A methionine at the very start of the target chain marks one edge of the site studied here, where a loop lies beside helices bearing both charged and hydrophobic side chains. The target is a phage DNA packaging protein from bacteria, and the binder is a nanobody.

Target sequence: MITLNEAKNYLRVDHEEDDKLILQLLDTAKSLVKDVGRMDEEKFTCFEDVTRTAVLFALGYLYENRSKPDYHGLTMSLRSILFAQREGVV

Starting nanobody: EVQLVESGGGVVQPGGSLRLSCAASGFTFSDYYMYWYRQAAGIERELIASISFFGNTYYVDSVKGRFTISRDNSENTMYLQMNSLRAEDTGLYYCAALDLRNYTISPPPPDYWGQGTLVTVSS

A model of the two together, with the target as the first chain:
Amino acid sequence: MITLNEAKNYLRVDHEEDDKLILQLLDTAKSLVKDVGRMDEEKFTCFEDVTRTAVLFALGYLYENRSKPDYHGLTMSLRSILFAQREGVV
Amino acid sequence: EVQLVESGGGVVQPGGSLRLSCAASGFTFSDYYMYWYRQAAGIERELIASISFFGNTYYVDSVKGRFTISRDNSENTMYLQMNSLRAEDTGLYYCAALDLRNYTISPPPPDYWGQGTLVTVSS
Repeated sequence: MITLNEAKNYLRVDHEEDDKLILQLLDTAKSLVKDVGRMDEEKFTCFEDVTRTAVLFALGYLYENRSKPDYHGLTMSLRSILFAQREGVV
Repeated sequence: EVQLVESGGGVVQPGGSLRLSCAASGFTFSDYYMYWYRQAAGIERELIASISFFGNTYYVDSVKGRFTISRDNSENTMYLQMNSLRAEDTGLYYCAALDLRNYTISPPPPDYWGQGTLVTVSS
């Protein structure tokens, strides 16, 4: 799954000053992905490749847009990611 | 050396209330996710509530609305307020802690455990 180090590598963050912020945003990202995908914890873990992509996308968006996040736009992007991955599962 | 010391357990009647405390030392409390686990006789230890270092909480369905987890970072202490207690809540209650640096999105087992405090709910 996604560790703090993997999240930092995705964000290209090489310092420790934002560790707590990144973890808070990662928690938010996981919740959003589960809500959009209507997933409980079992389903979330079962579709790891798709959910990993969606969580990292949400994390990157939230990290870059902390002051005024567009949650509607983010939700629509997440639906596109989750829906496309499920339809084109290969 | 890390220490987690639970207190506040005891005997209470059904419908009663108890407040558990977990005093922590030996680590930077504000960098840790904190947990309450419960173990009834003959059953595996189960997670019942958690609180992140930033204050987000989780509860299993069997305790939602009755139990409240909280933390006081200035006192290095976590609490569990238990209301409307039932016989099924009888068990050994453990405090546990996970370093935020060991966090994964599928949470690992806690790094540290307390020795537990006994809660008995009986008439």

Residues are numbered sequentially along each chain, not by an antibody scheme. All structures and effects below come from a structural model and, though plausible, have not been checked by experiment. Each design makes one or more swaps in the parent sequence, the best nanobody so far, and is compared with it.

## F53I

F53, in the nanobody's CDR2, rests against target K20 and L23. Swapping it for isoleucine reduces predicted binding. The resulting complex is too uncertain for contacts to be assigned, but a short, branched side chain may cover these residues less well than a flat ring.

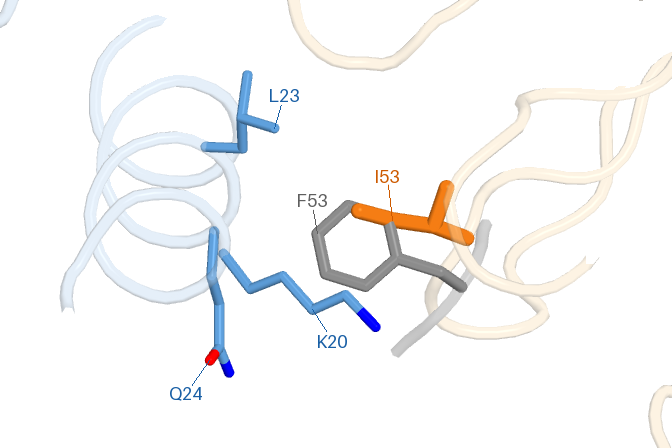
F53I near target K20, L23 and Q24, with the old side chain in gray, the new one in orange and target residues in blue. Only one of the repeated predictions is pictured each time, with dashes for its possible hydrogen bonds; the description keeps to bonds found in a majority of the models.

## D31E

In CDR1, D31 forms a salt bridge with target K20, and glutamate keeps its charge while adding a methylene group. Predicted binding is reduced. No reliable arrangement emerges, so it is only a conjecture that the longer side chain positions the charge poorly.

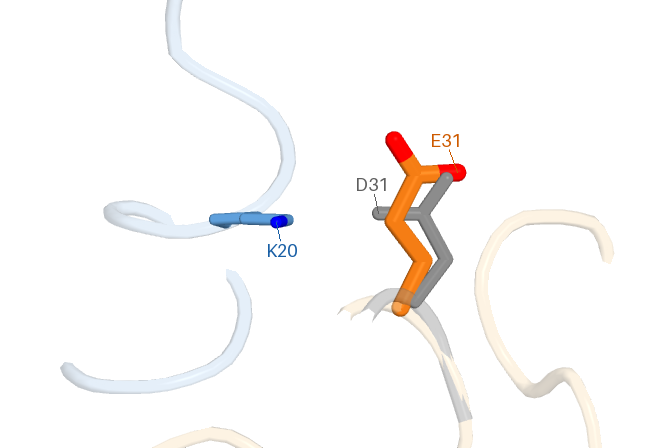
D31E laid onto the parent's pose, beside target K20.

## F54H+I105L

This design alters F54 in CDR2, which lies on target Q24 and D27, and I105 in CDR3. I105 contacts target M1, I2, L26, K30, F44 and V55, and its backbone hydrogen-bonds to I2 and K30. Together the swaps reduce predicted binding. The new contacts are unresolved, and this design alone cannot separate the two effects.

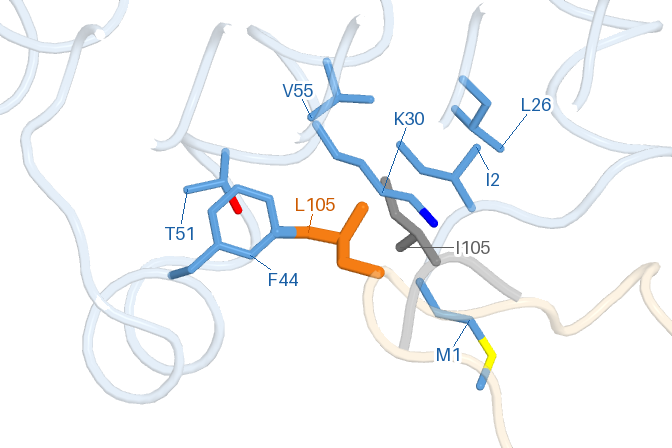
I105L among target M1, I2, L26, K30, F44 and V55.

## Y33H+Y103W

Y33 in CDR1 only grazes target L23, whereas Y103 in CDR3 sits against L23 and L26. With histidine and tryptophan in their respective places, predicted binding is reduced. The model cannot place this nanobody securely. The larger indole may crowd the target helix, although either swap could be responsible.

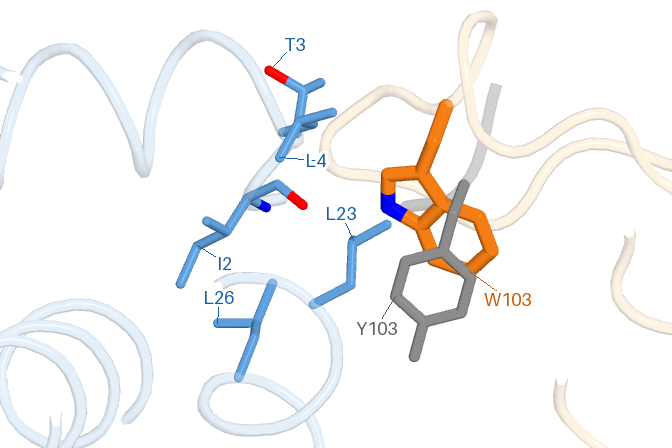
Y103W laid onto the parent's pose, near target I2, T3, L4, L23 and L26.

## P110A

Alanine replaces P110, a CDR3 residue with no persistent contact with the target. This reduces predicted binding and leaves the geometry uncertain. Contacts do not explain the result; the proline ring may help hold the loop in shape.

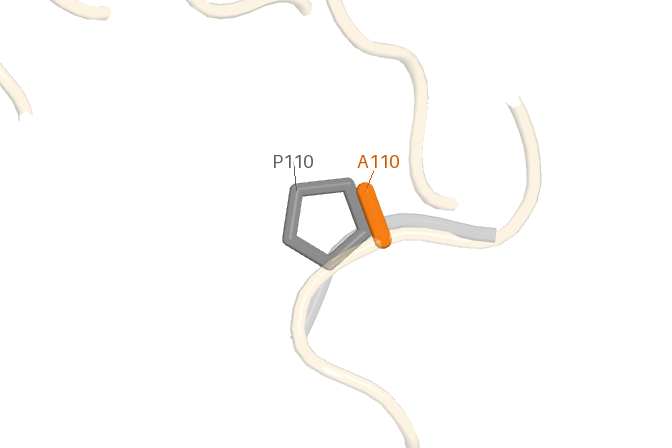
P110A laid onto the parent's pose, with no target residue close enough to draw.

## I105W

Tryptophan replaces the nanobody's I105, amid hydrophobic target residues including I2, L26, F44 and V55. Predicted binding is reduced. There is no dependable structure to inspect, but the indole is plausibly too large to fit while the backbone stays paired with target I2.

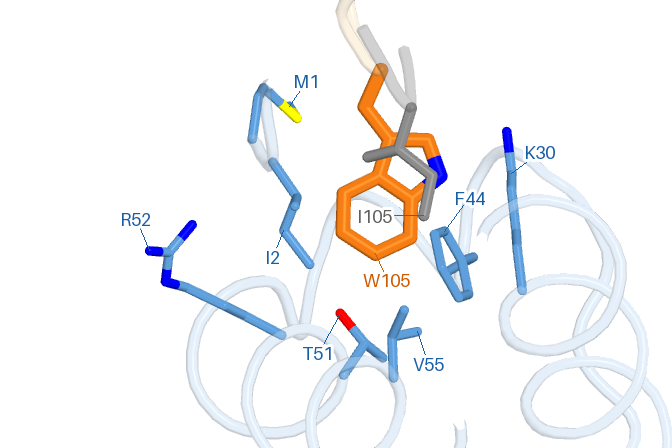
I105W with target M1, I2, K30, F44 and V55.

## I105L

Here leucine alone replaces I105 in the same hydrophobic cluster, changing the branching but not the size. Predicted binding is essentially unchanged, and the parent sequence is retained. L105 keeps the backbone hydrogen bond to target I2 and touches I2, K30 and V55, which apparently suffices. This tolerance points to F54H as the likelier cause of the loss in F54H+I105L.

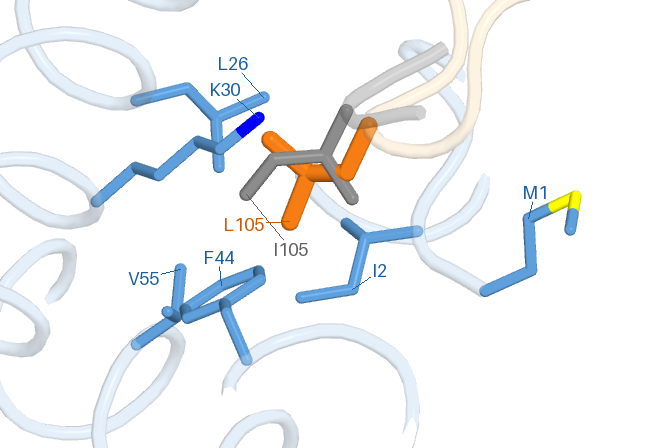
I105L surrounded by target M1, I2, L26, K30, F44 and V55.

## F54Y

This swap adds a hydroxyl to the nanobody's F54, the ring lying across target Q24 and D27. The addition reduces predicted binding. The new ring cannot be located with confidence, but the site may lack room or a suitable partner for a polar tip.

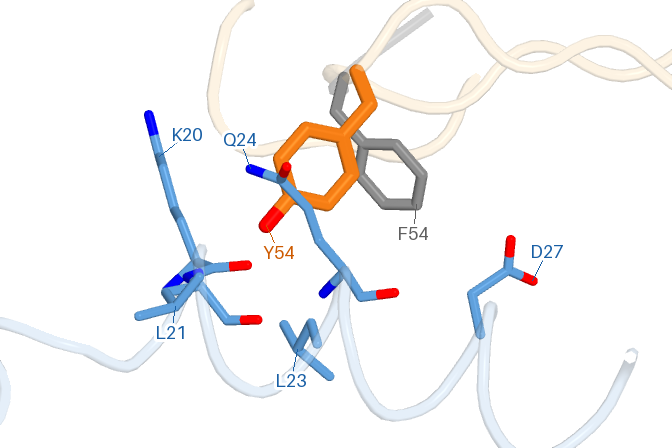
F54Y laid onto the parent's pose, near target K20, L21, L23, Q24 and D27.

## L100Y

L100 in CDR3, which touches target K20 and L23, becomes tyrosine. Predicted binding is improved, and L100Y enters the parent sequence. Y100 keeps those contacts and extends to target L4 and D19, while the nanobody's F54 now also meets L23. The broader ring probably covers more of the helix surface, including the aliphatic stem of K20.

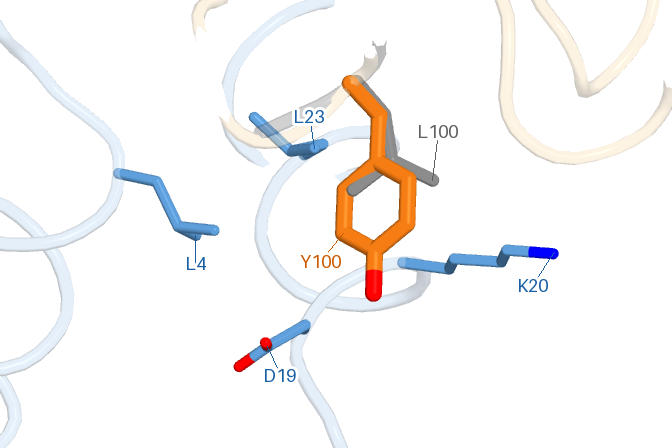
L100Y against target L4, D19, K20 and L23.

## S106P

In the current parent sequence, S106 of CDR3 merely brushes target M1. Proline at this position greatly improves predicted binding and is carried forward. P106 lies against target M1, T45 and F47. The neighboring I105 gains F47 but gives up its packing with M1 and I2, and Y100 loses target D19. Proline likely offers a compact nonpolar surface while also restraining the loop.

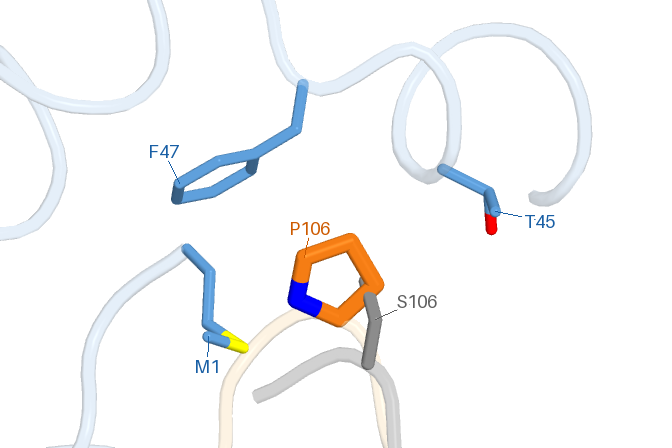
S106P beside target M1, T45 and F47.

## F54S+P106W

Serine replaces F54, which covers target L23, Q24 and D27, and tryptophan replaces P106, which meets target M1, T45 and F47. Predicted binding is sharply reduced. The nanobody adopts a different pose, with S54 hydrogen-bonding to target D70 and W106 resting on target T75 and M76. The shift suggests that the original fit is disrupted, though neither swap can be singled out.

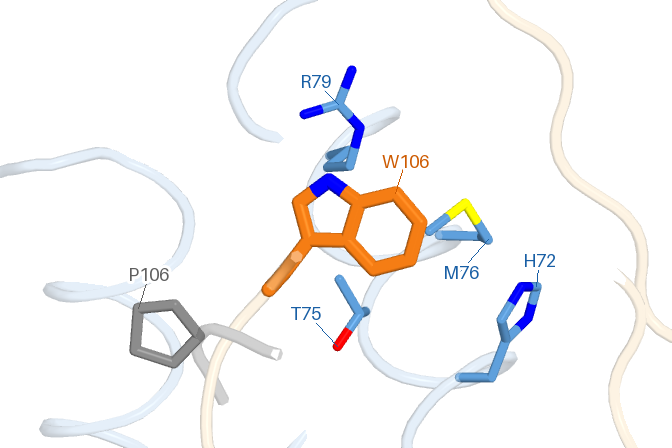
P106W near target H72, T75, M76 and R79, with the parent laid onto the new pose.

## F54H

Histidine now replaces the nanobody's F54 on its own, putting a smaller, polar ring over target L23, Q24 and D27. The result is a large reduction in predicted binding. H54 still touches Q24 and D27 but not L23, and P106 loses target T45. Aromatic character alone seems insufficient here without the nonpolar surface of a phenyl ring.

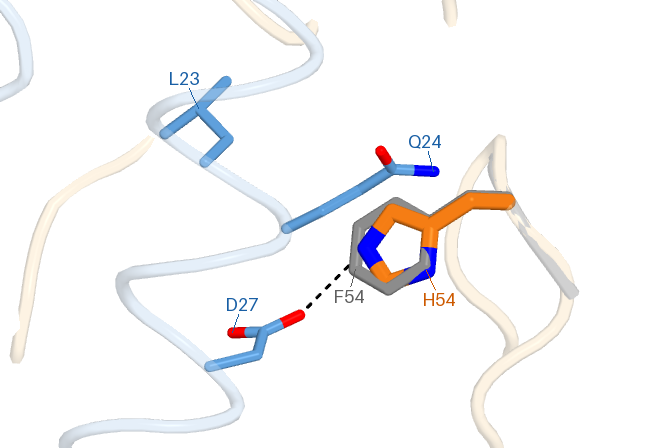
F54H over target L23, Q24 and D27.

## P106F

The nanobody's P106, in contact with target M1, T45 and F47, is swapped for phenylalanine. Predicted binding is greatly reduced. F106 reaches target M1, F44, T45 and E48, and I105 regains packing with I2 and V55 and a backbone hydrogen bond to K30. Neither residue now touches target F47, however. That loss, or the loss of proline's rigidity, may outweigh the added contacts.

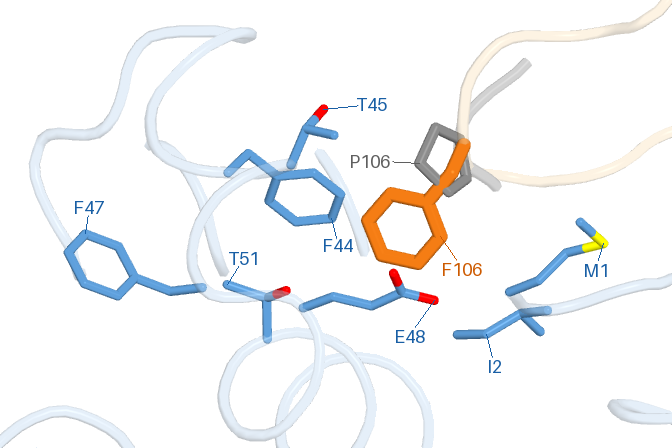
P106F among target M1, F44, T45, F47 and E48.

## F54L

Leucine keeps nanobody position 54 hydrophobic but removes the ring that spans target L23, Q24 and D27. This swap strongly reduces predicted binding, and the model settles on no clear complex. Hydrophobicity alone appears inadequate, perhaps because a branched chain cannot reproduce the ring's flat face.

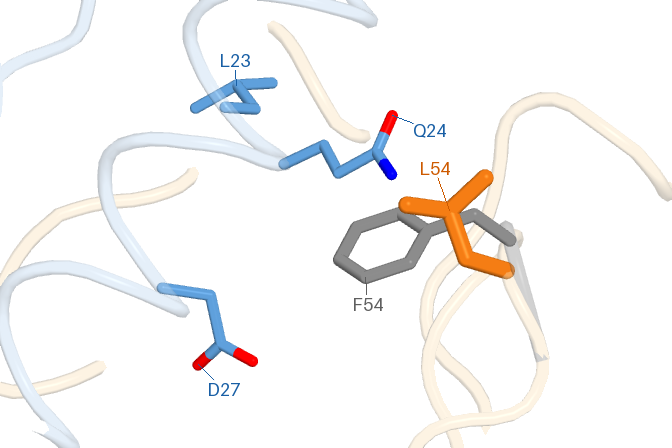
F54L next to target L23, Q24 and D27.

## F54T

Threonine, small and polar, takes the place of F54 against the same target residues, L23, Q24 and D27. Predicted binding is much reduced. Its contacts cannot be read reliably, but threonine probably lacks both the reach and the nonpolar area needed to span this patch.

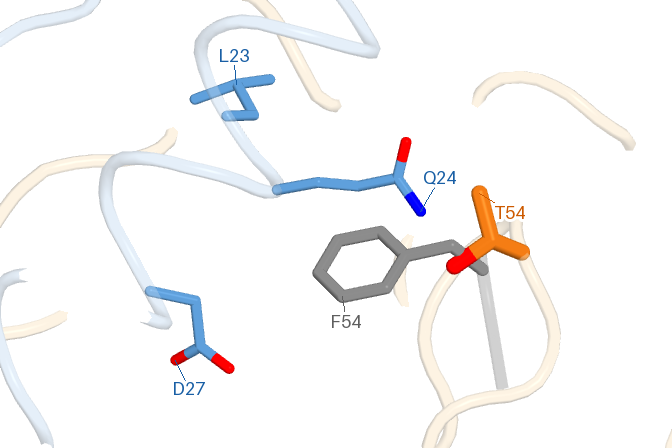
F54T facing target L23, Q24 and D27.

## I105V+P107N

Both swaps fall in CDR3. I105 pairs its backbone with target I2 and contacts L26, K30, F44 and F47, while P107 has no lasting target contact. The pair improves predicted binding, and both join the parent sequence.

V105 preserves the isoleucine's interactions and adds packing against target I2, whereas N107 makes no stable contact. Nearby, Y103 gains contact with target L26 and a hydrogen bond to K30, and P106 reaches target F44. A smaller side chain at 105 or a freer backbone at 107 may let the loop seat more closely, but their contributions are not isolated.

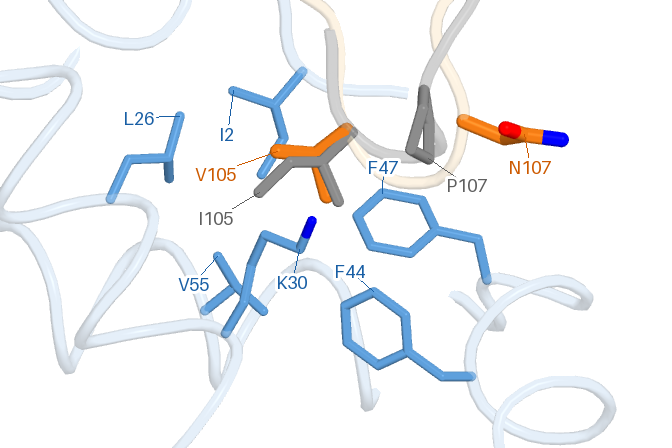
I105V+P107N with target I2, L26, K30, F44, F47 and V55.

## F53Y

Tyrosine adds a hydroxyl to the nanobody's F53, which leans on target K20 and L23. Predicted binding is reduced, so the swap is not kept. Y53 retains only K20, and F54 also loses L23. Target D27 exchanges its hydrogen bond with the nanobody's N56 for bonds with Y33 and Y103, and Y103 releases target K30. The hydroxyl seems to shift the interface, creating polar contacts that do not make up for poorer coverage of L23.

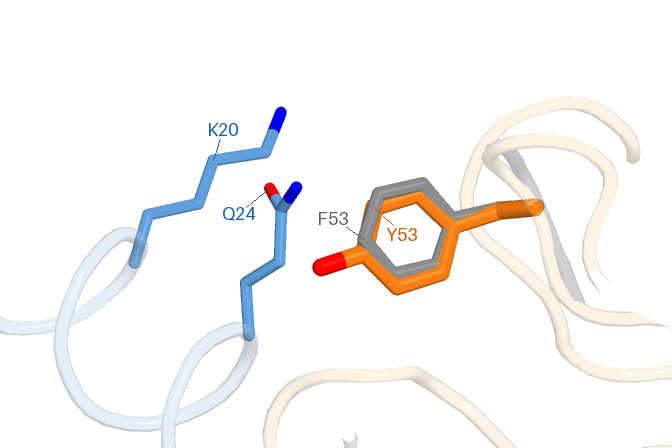
F53Y near target K20 and Q24, with the parent laid onto the new pose.

## What the predictions favor

The best design overall carries L100Y+I105V+S106P+P107N, and its predicted binding is greatly improved over that of the starting nanobody, with a confidently modelled interface.

Final nanobody: EVQLVESGGGVVQPGGSLRLSCAASGFTFSDYYMYWYRQAAGIERELIASISFFGNTYYVDSVKGRFTISRDNSENTMYLQMNSLRAEDTGLYYCAALDYRNYTVPNPPPDYWGQGTLVTVSS

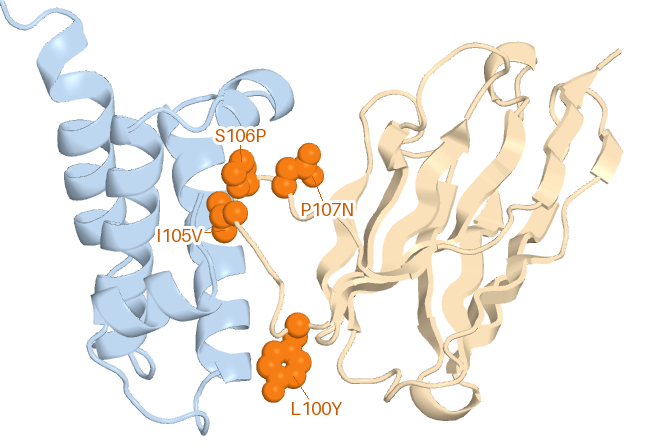
The final complex, with the target in pale blue, the nanobody in pale orange and side chains that differ from the start as orange spheres.

The predictions favor a binder that covers two adjoining patches. On the target helix from K20 to D27, they favor aromatic rings gathered around L23: phenylalanine at nanobody positions 53 and 54, and tyrosine at 100 and 103. Short polar side chains flank these rings, with D31 pairing with target K20 and N56 hydrogen-bonding to target D27.

On the hydrophobic patch formed by target M1, I2, L26, F44 and F47, they favor compact CDR3 residues. Position 105 suits a modest aliphatic side chain, with its backbone bonded to target I2; the best design uses valine, accompanied by N107. Position 106 does best with proline.

The swaps to avoid are bulky aromatics at 105 or 106, a longer acid at 31, and every tested replacement of F53 or F54, even tyrosine. P110 is also worth keeping, although it makes no steady contact with the target.